Biochemist: The target is a cold shock domain-containing protein from Nocardiaceae, possibly just one domain: MPAPVPTSTTRAVVREFNGEEGWGVLDAPELPGGCWVFYSSIEGSGFRMLYPGQHVTVEYVDLVAEYGPEAEQDWYRYRAERVKPLPS

The starting antibody Fv, numbered sequentially along each chain, is: VH: EVQLVQSGAEVKKPGASVKVSCKASGYTFTDYPMHWVRQAPGQGLEWIGYIDPEYGYATYRRKFQGRVTMTADTSTSTVYMELSSLRSEDTAVYYCARELDGSKTAAFYYWGQGTLVTVSS VL: DVQVTQSPSSLSASVGDRVTITCRSSQSKYDEYGDNFASWYLHKPGKAPQLLIYETSNRVSGVPDRFSGSGSGTDFTLTISSLQPEDFATYYCQQFHGNTLTFGQGTKVEIK

Predicted structure:
Amino acid sequence: MPAPVPTSTTRAVVREFNGEEGWGVLDAPELPGGCWVFYSSIEGSGFRMLYPGQHVTVEYVDLVAEYGPEAEQDWYRYRAERVKPLPS
Amino acid sequence: EVQLVQSGAEVKKPGASVKVSCKASGYTFTDYPMHWVRQAPGQGLEWIGYIDPEYGYATYRRKFQGRVTMTADTSTSTVYMELSSLRSEDTAVYYCARELDGSKTAAFYYWGQGTLVTVSS
Amino acid sequence: DVQVTQSPSSLSASVGDRVTITCRSSQSKYDEYGDNFASWYLHKPGKAPQLLIYETSNRVSGVPDRFSGSGSGTDFTLTISSLQPEDFATYYCQQFHGNTLTFGQGTKVEIK
Repeated sequence: MPAPVPTSTTRAVVREFNGEEGWGVLDAPELPGGCWVFYSSIEGSGFRMLYPGQHVTVEYVDLVAEYGPEAEQDWYRYRAERVKPLPS
Repeated sequence: EVQLVQSGAEVKKPGASVKVSCKASGYTFTDYPMHWVRQAPGQGLEWIGYIDPEYGYATYRRKFQGRVTMTADTSTSTVYMELSSLRSEDTAVYYCARELDGSKTAAFYYWGQGTLVTVSS
Repeated sequence: DVQVTQSPSSLSASVGDRVTITCRSSQSKYDEYGDNFASWYLHKPGKAPQLLIYETSNRVSGVPDRFSGSGSGTDFTLTISSLQPEDFATYYCQQFHGNTLTFGQGTKVEIK
């Protein structure tokens, strides 16, 4: 069994979400450059989406720390593994 | 039981706009996005986009970007889809649709009855 | 954009026949990140589409067990094990890639 990838958790705010393609970017002080999120990482069921300005809790991986300095090619350095929308 | 009731048929000239309504009942209106799908005569189904009625945030398939606007009125549990700069190719039956409860994806179980929009000179 | 193609585009069959409709898409750059499911709809003139199968193989409650779905990735199949007169309709697959919903062009099933 492969070892779990280390993750960290913080609060973030949605910068943008492309609802047609299902990806977005989260911002937090711990996430310089932003954190990439795909709809499948959003907690819940059905058609999952985020909106700009929405507050979330994000469990994320630091791709450069895990895979080396070249890991953020077409990607952000940080990738969301689980996103929980917070009540507004 | 969930019901989606749409406004009646429309006849429009090229260049005009049309606004179709979809009144939802039988569920908590803000819990589900509302999707719009159309079917032109002799053609298949085509997804237009969706609106999140809780926040009024909408996303449109790229080909409709700039010509479609979706809005929601939570006080009447009604969504609207407005299509502008109408062309003859926009002649179609327009449906609102809502996803099945508890599925992992948007599988459209609930449909409005459809609204025929005819664009002719 | 993902293209979804059904095969055949139309068919004619007798009551009792086994009918198979395939639904194939091009790959999406988002397939690695999301769930690749298909849904199947029945559509008759003058009526709204009717959902038959969701999440590839789950039959909607009340849909007869002669309808079944299978597949994965970009290739999905609807099977009608014993065609009935009420099954005359156009069938659409819908694939979900990224957050984009793409319908196939439809398959018209005619009963002889």

Structural biologist: All structures and outcomes here are computed predictions, not measurements.

Biochemist: Heavy-chain Leu100, in CDR-H3, makes no lasting target contact. Is L100Y favourable or unfavourable for binding?

Structural biologist: Neither; it is predicted to be neutral. Tyrosine doesn't engage the target either, which probably explains why. Leucine stays.

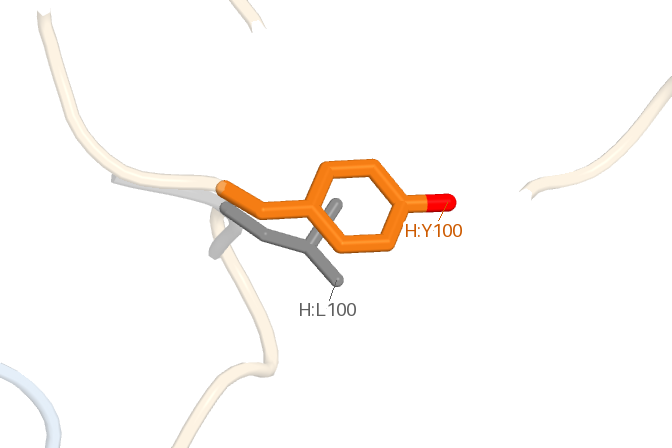
Heavy-chain L100Y, old side chain gray and new orange, with no target residue (blue in other close-ups) near enough to draw. In every panel, a dashed line is a polar contact in that particular model; the text goes by what most predictions agree on, which may be fewer bonds.

Biochemist: Light-chain Tyr33, in CDR-L1, rests against target Trp36 and Phe38, and its backbone hydrogen-bonds to Ser40. How does Y33F compare with the working design?

Structural biologist: It probably matches it. Phenylalanine keeps those contacts and adds target Trp75, so the hydroxyl seems dispensable. The change isn't kept.

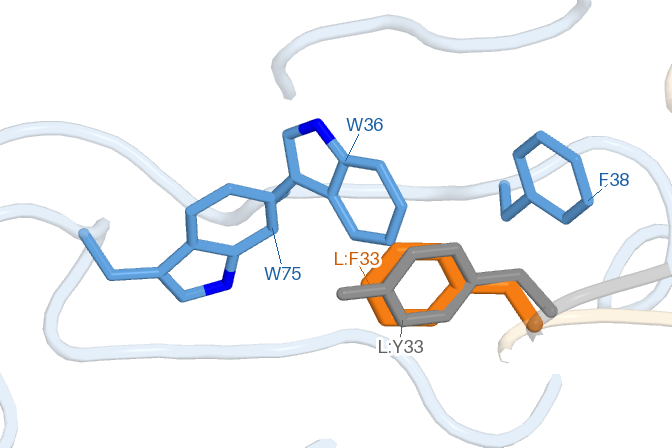
Light-chain Y33F with target Trp36, Phe38 and Trp75.

Biochemist: Light-chain Y33N replaces that same ring, while G98L replaces a CDR-L3 glycine grazing target Glu21, Phe38 and Tyr39. Does this double mutant hold on as well?

Structural biologist: No, predicted binding is far weaker, and both are dropped. No reliable bound arrangement emerges. Lost aromatic packing or crowding at the glycine could be responsible.

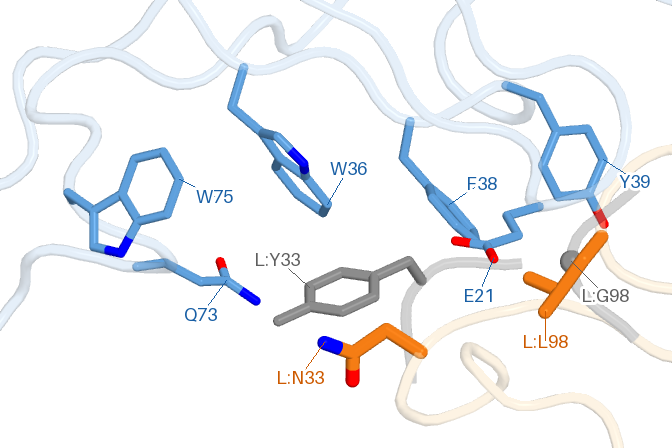
Light-chain Y33N and G98L with target Glu21, Trp36, Phe38 and Tyr39.

Biochemist: Does changing only that glycine, with light-chain G98Y, improve binding, or is it a liability?

Structural biologist: It's a large predicted liability, so glycine stays. The new contacts are uncertain, but the loop may need glycine's small size or backbone freedom.

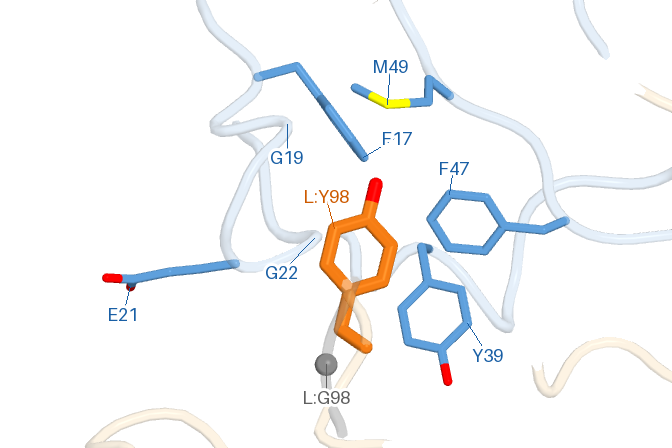
Light-chain G98Y with target Glu21, Gly22, Tyr39 and Phe47.

Biochemist: Neighbouring light-chain Asn99 touches target Gly22, Tyr39 and Phe47 and hydrogen-bonds to the backbones of Glu21 and Arg48. Is N99D favourable?

Structural biologist: Strongly unfavourable in the prediction, and it is discarded. The complex can't be placed with confidence. Aspartate lacks the amide's hydrogen-bond donor and brings negative charge near target Glu20 and Glu21; either could hurt.

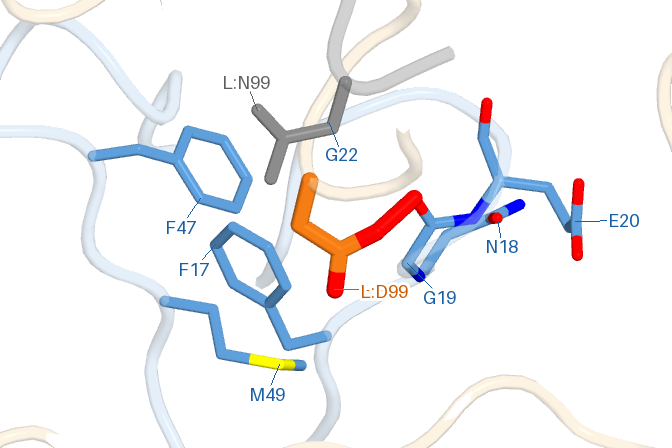
Light-chain N99D with target Gly19, Glu20, Gly22 and Phe47.

Biochemist: Light-chain Phe96, in CDR-L3, lies against target Tyr39 and Phe47. How does F96L fare together with light-chain Y33R, which replaces the ring beside target Trp36 and Phe38?

Structural biologist: The pair probably underperforms the working design by a wide margin, so neither stays. There is no trustworthy structure to inspect. Removing both aromatic rings may cost packing, but their effects can't be separated.

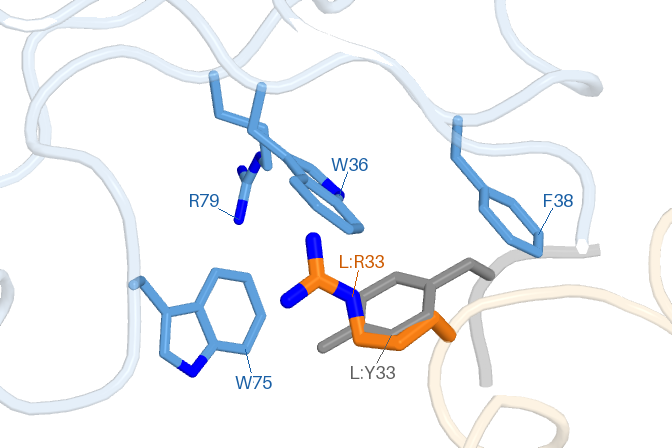
Light-chain Y33R with target Trp36, Phe38, Trp75 and Arg79.

Biochemist: Heavy-chain Tyr57, in CDR-H2, contacts target Tyr51 and Pro52 and hydrogen-bonds to Phe17's backbone. Heavy-chain Glu99, in CDR-H3, meets target Gly46 and hydrogen-bonds to Phe47's backbone. Does Y57L with E99Y hold on as well?

Structural biologist: No, it is expected to hold less well, and is set aside. Its placement is uncertain, though losing those side-chain hydrogen bonds is a plausible cause.

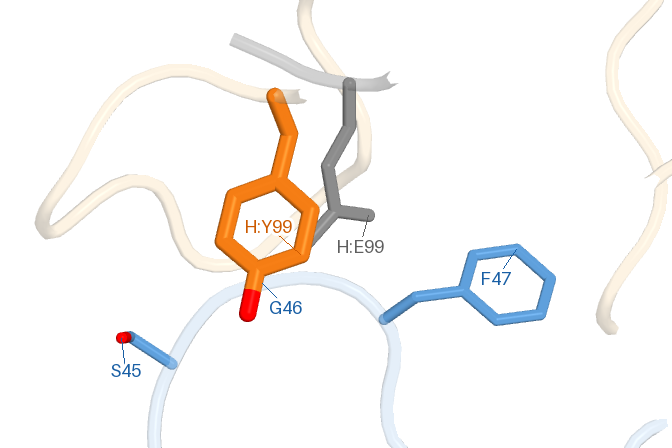
Heavy-chain E99Y with target Ser45, Gly46 and Phe47.

Biochemist: Heavy-chain Tyr55, in CDR-H2, leans on target Tyr51 and hydrogen-bonds to it. Is Y55A an improvement or a liability?

Structural biologist: It improves predicted binding and joins the working design. Alanine still touches target Tyr51, without the hydrogen bond. The contacts don't explain the gain; perhaps a small side chain fits more easily.

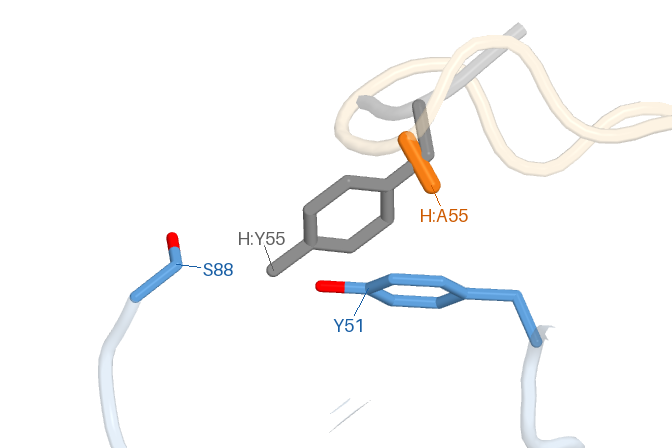
Heavy-chain Y55A with target Tyr51 and Ser88.

Biochemist: Heavy-chain Thr59, in CDR-H2, touches target Gly19 and Glu20. Light-chain Asn99 now hydrogen-bonds to the target backbone at Gly19 and Arg48. Is T59V with N99W favourable?

Structural biologist: It is computed to be very unfavourable, and neither is kept. Valine retains only target Gly19. Tryptophan spreads across more of the target but loses the Arg48 hydrogen bond, and heavy-chain Arg61 loses its salt bridge to target Glu20. Bulk may disturb this polar patch, though either change could contribute.

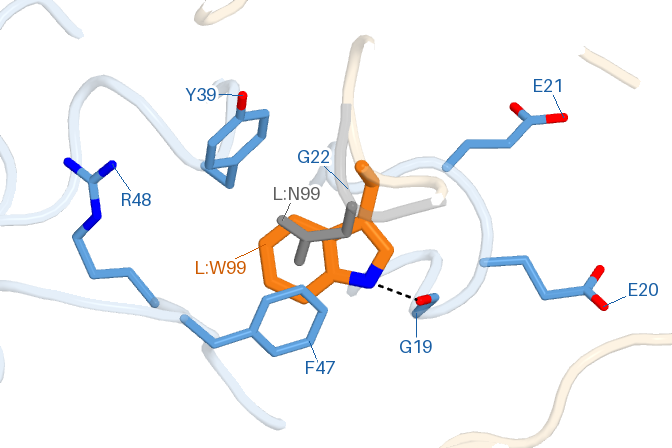
Light-chain N99W with target Gly19, Glu20, Tyr39, Phe47 and Arg48.

Biochemist: Heavy-chain Tyr50, in CDR-H2, covers target Gly19, Phe47 and Met49. How does Y50M compare when paired with light-chain G98V, at the glycine skimming target Glu21, Phe38 and Tyr39?

Structural biologist: It probably falls far below the working design, which stands. Methionine loses target Gly19, while valine presses against Glu21 and Phe38. Crowding would fit the other glycine replacements, but methionine's share is unknown.

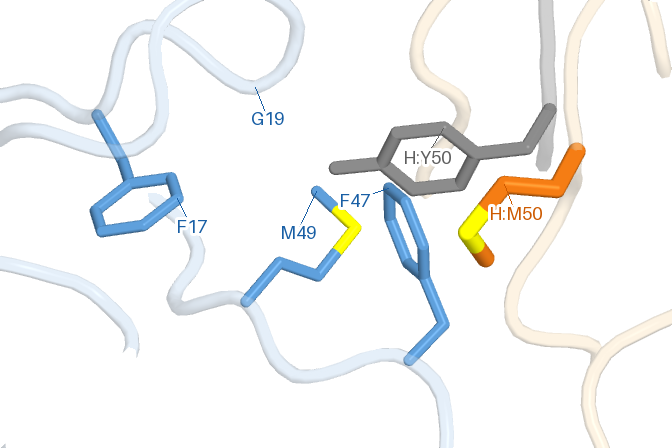
Heavy-chain Y50M with target Phe17, Gly19, Phe47 and Met49.

Biochemist: Heavy-chain Y50T and Y57W replace the tyrosine over target Phe47 and Met49 and the one beside Tyr51 and Pro52. Does this mutant hold on as well?

Structural biologist: Yes, and even better in the prediction, so both carry forward. Threonine touches only target Phe47, which heavy-chain Trp47 and Thr59 now also reach. The new tryptophan keeps target Tyr51 and Pro52 but loses the Phe17 hydrogen bond, and contacts with Met49 fall away. Repacking around Phe47 may help, though neither change can claim the credit alone.

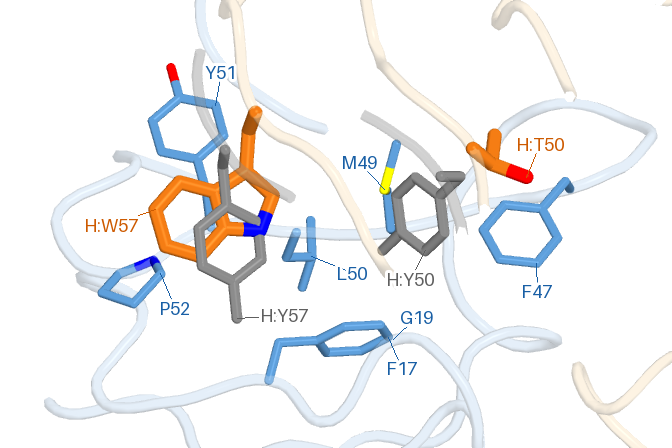
Heavy-chain Y50T and Y57W with target Phe47, Met49, Tyr51 and Pro52.

Biochemist: In this working design, light-chain Phe96 no longer contacts the target consistently. Does F96K help or hinder?

Structural biologist: It improves modelled binding and is adopted. Lysine lies against target Tyr39, and the backbones of light-chain Tyr33 and Asp35 regain hydrogen bonds to target Ser40 and Tyr39. Its flexible chain may let CDR-L1 settle against that helix.

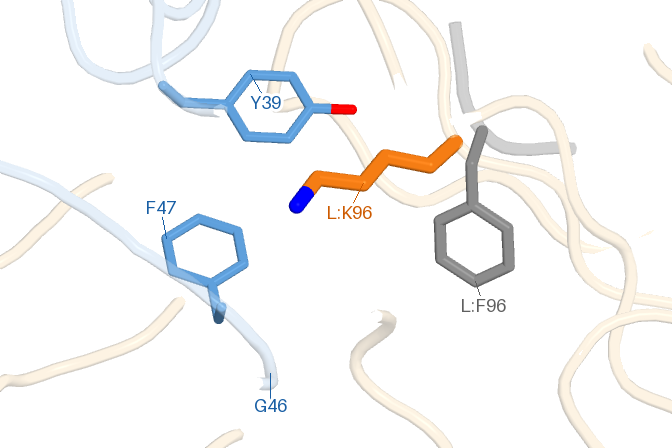
Light-chain F96K with target Tyr39, Gly46 and Phe47.

Biochemist: Heavy-chain Thr59 now sits against target Gly19 and Phe47. Is T59M favourable?

Structural biologist: Unfavourable, by prediction, so threonine stays. Methionine adds target Glu20 and Met49, while light-chain Asn99 loses its packing against Glu20. The longer side chain may gain contacts at its neighbour's expense.

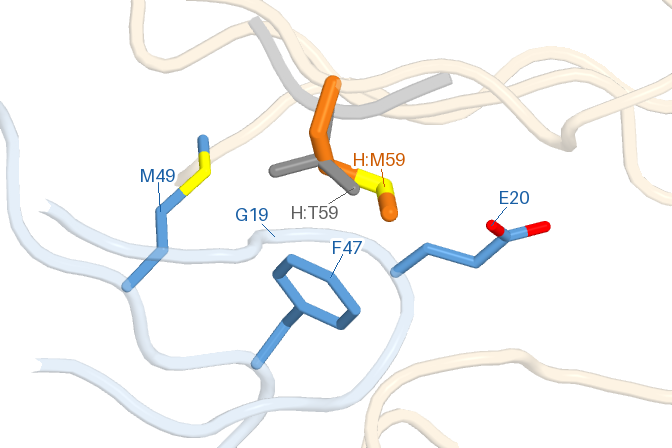
Heavy-chain T59M with target Gly19, Glu20, Phe47 and Met49.

Biochemist: Heavy-chain Gly102, in CDR-H3, just brushes target Ser45. How does G102T compare?

Structural biologist: It probably matches the working design, and isn't retained. Threonine finds no stable partner. A backbone hydrogen bond forms between heavy-chain Lys104 and target Gly46, perhaps offsetting one lost between heavy-chain Arg62 and target Glu20.

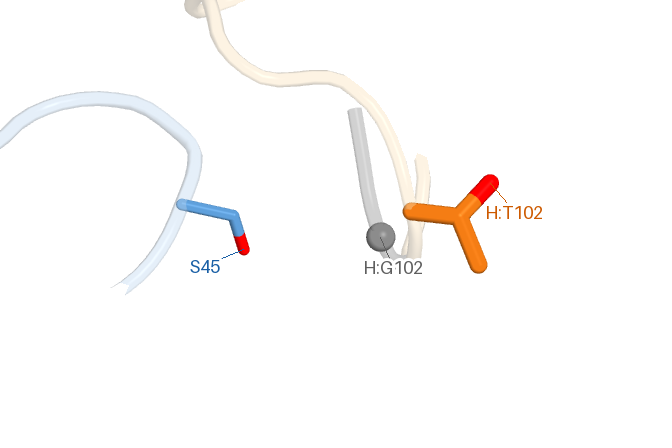
Heavy-chain G102T with target Ser45.

Biochemist: Light-chain Lys96 rests on target Tyr39. Does K96Y hold on as well?

Structural biologist: No, its predicted hold is weaker, so lysine remains. Tyrosine loses that contact, and the regained CDR-L1 hydrogen bonds disappear. As with phenylalanine, a rigid ring seems less suitable here.

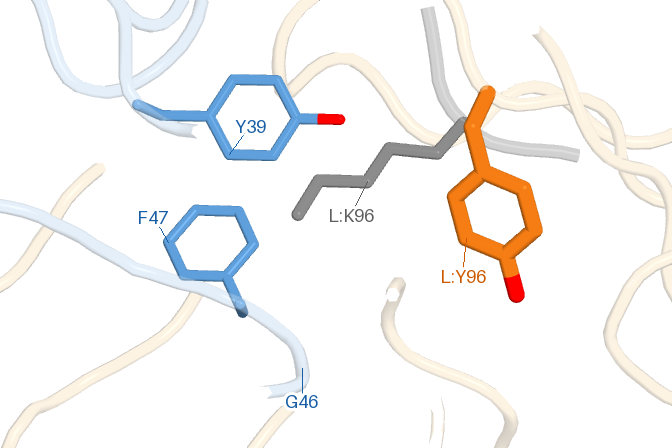
Light-chain K96Y with target Tyr39, Gly46 and Phe47.

Biochemist: Light-chain Asn99 hydrogen-bonds to the target backbone at Gly19, Glu20 and Arg48. Is N99Y an improvement or a liability?

Structural biologist: A severe predicted liability, so asparagine stays. Tyrosine reaches target Phe17 and Met49 but loses the Gly19 hydrogen bond, and heavy-chain Trp47 and Arg62 lose contacts with target Phe47 and Glu20, respectively. A compact, neutral amide seems to bridge these loops better than an acid or a ring.

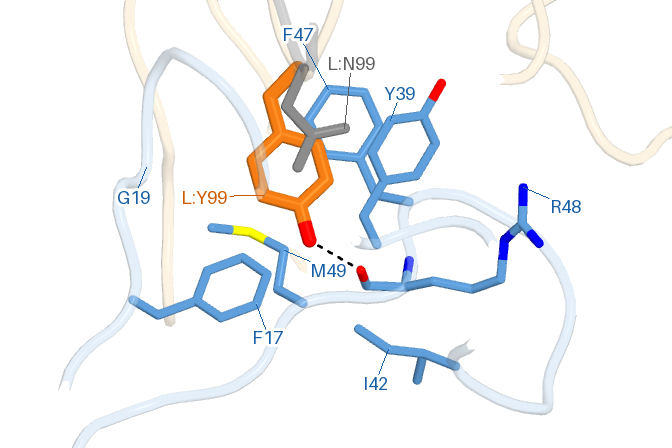
Light-chain N99Y with target Phe17, Gly19, Tyr39, Phe47 and Arg48.

Biochemist: Which design is best overall?

Structural biologist: The one with heavy-chain Y50T, Y55A and Y57W and light-chain F96K, predicted to bind far better than the start: VH: EVQLVQSGAEVKKPGASVKVSCKASGYTFTDYPMHWVRQAPGQGLEWIGTIDPEAGWATYRRKFQGRVTMTADTSTSTVYMELSSLRSEDTAVYYCARELDGSKTAAFYYWGQGTLVTVSS VL: DVQVTQSPSSLSASVGDRVTITCRSSQSKYDEYGDNFASWYLHKPGKAPQLLIYETSNRVSGVPDRFSGSGSGTDFTLTISSLQPEDFATYYCQQKHGNTLTFGQGTKVEIK

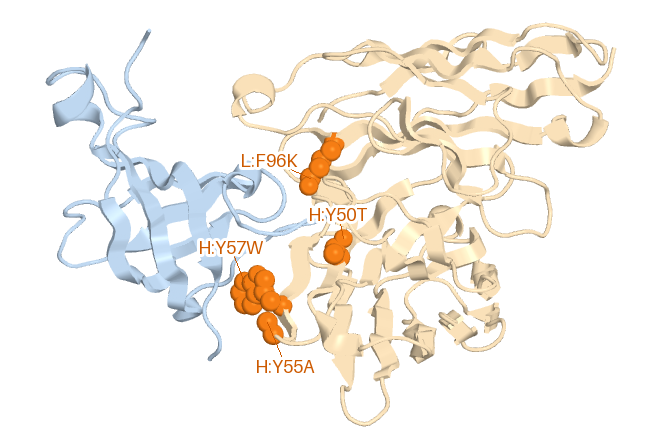
The final complex, target pale blue and binder pale orange, with changed side chains as orange spheres.

Biochemist: What does this target want from a binder?

Structural biologist: The predictions favour surrounding target Phe47 with heavy-chain His35, Trp47, Thr50, Thr59 and Ala106 and light-chain Leu101, while heavy-chain Glu99 hydrogen-bonds to its backbone. Near target Tyr51, they prefer small heavy-chain Ala55 and aromatic Trp57, the latter paired with Thr50. Salt bridges join heavy-chain Arg62 to target Glu20 and Glu21, and light-chain Asp35 to target Arg48.

On the light chain, they favour an aromatic ring at 33, flexible lysine at 96, glycine at 98 and asparagine at 99. They disfavour bulk at light-chain 98, an acid or ring at light-chain 99, and methionine at heavy-chain 59, even where the larger residue touches more of the target.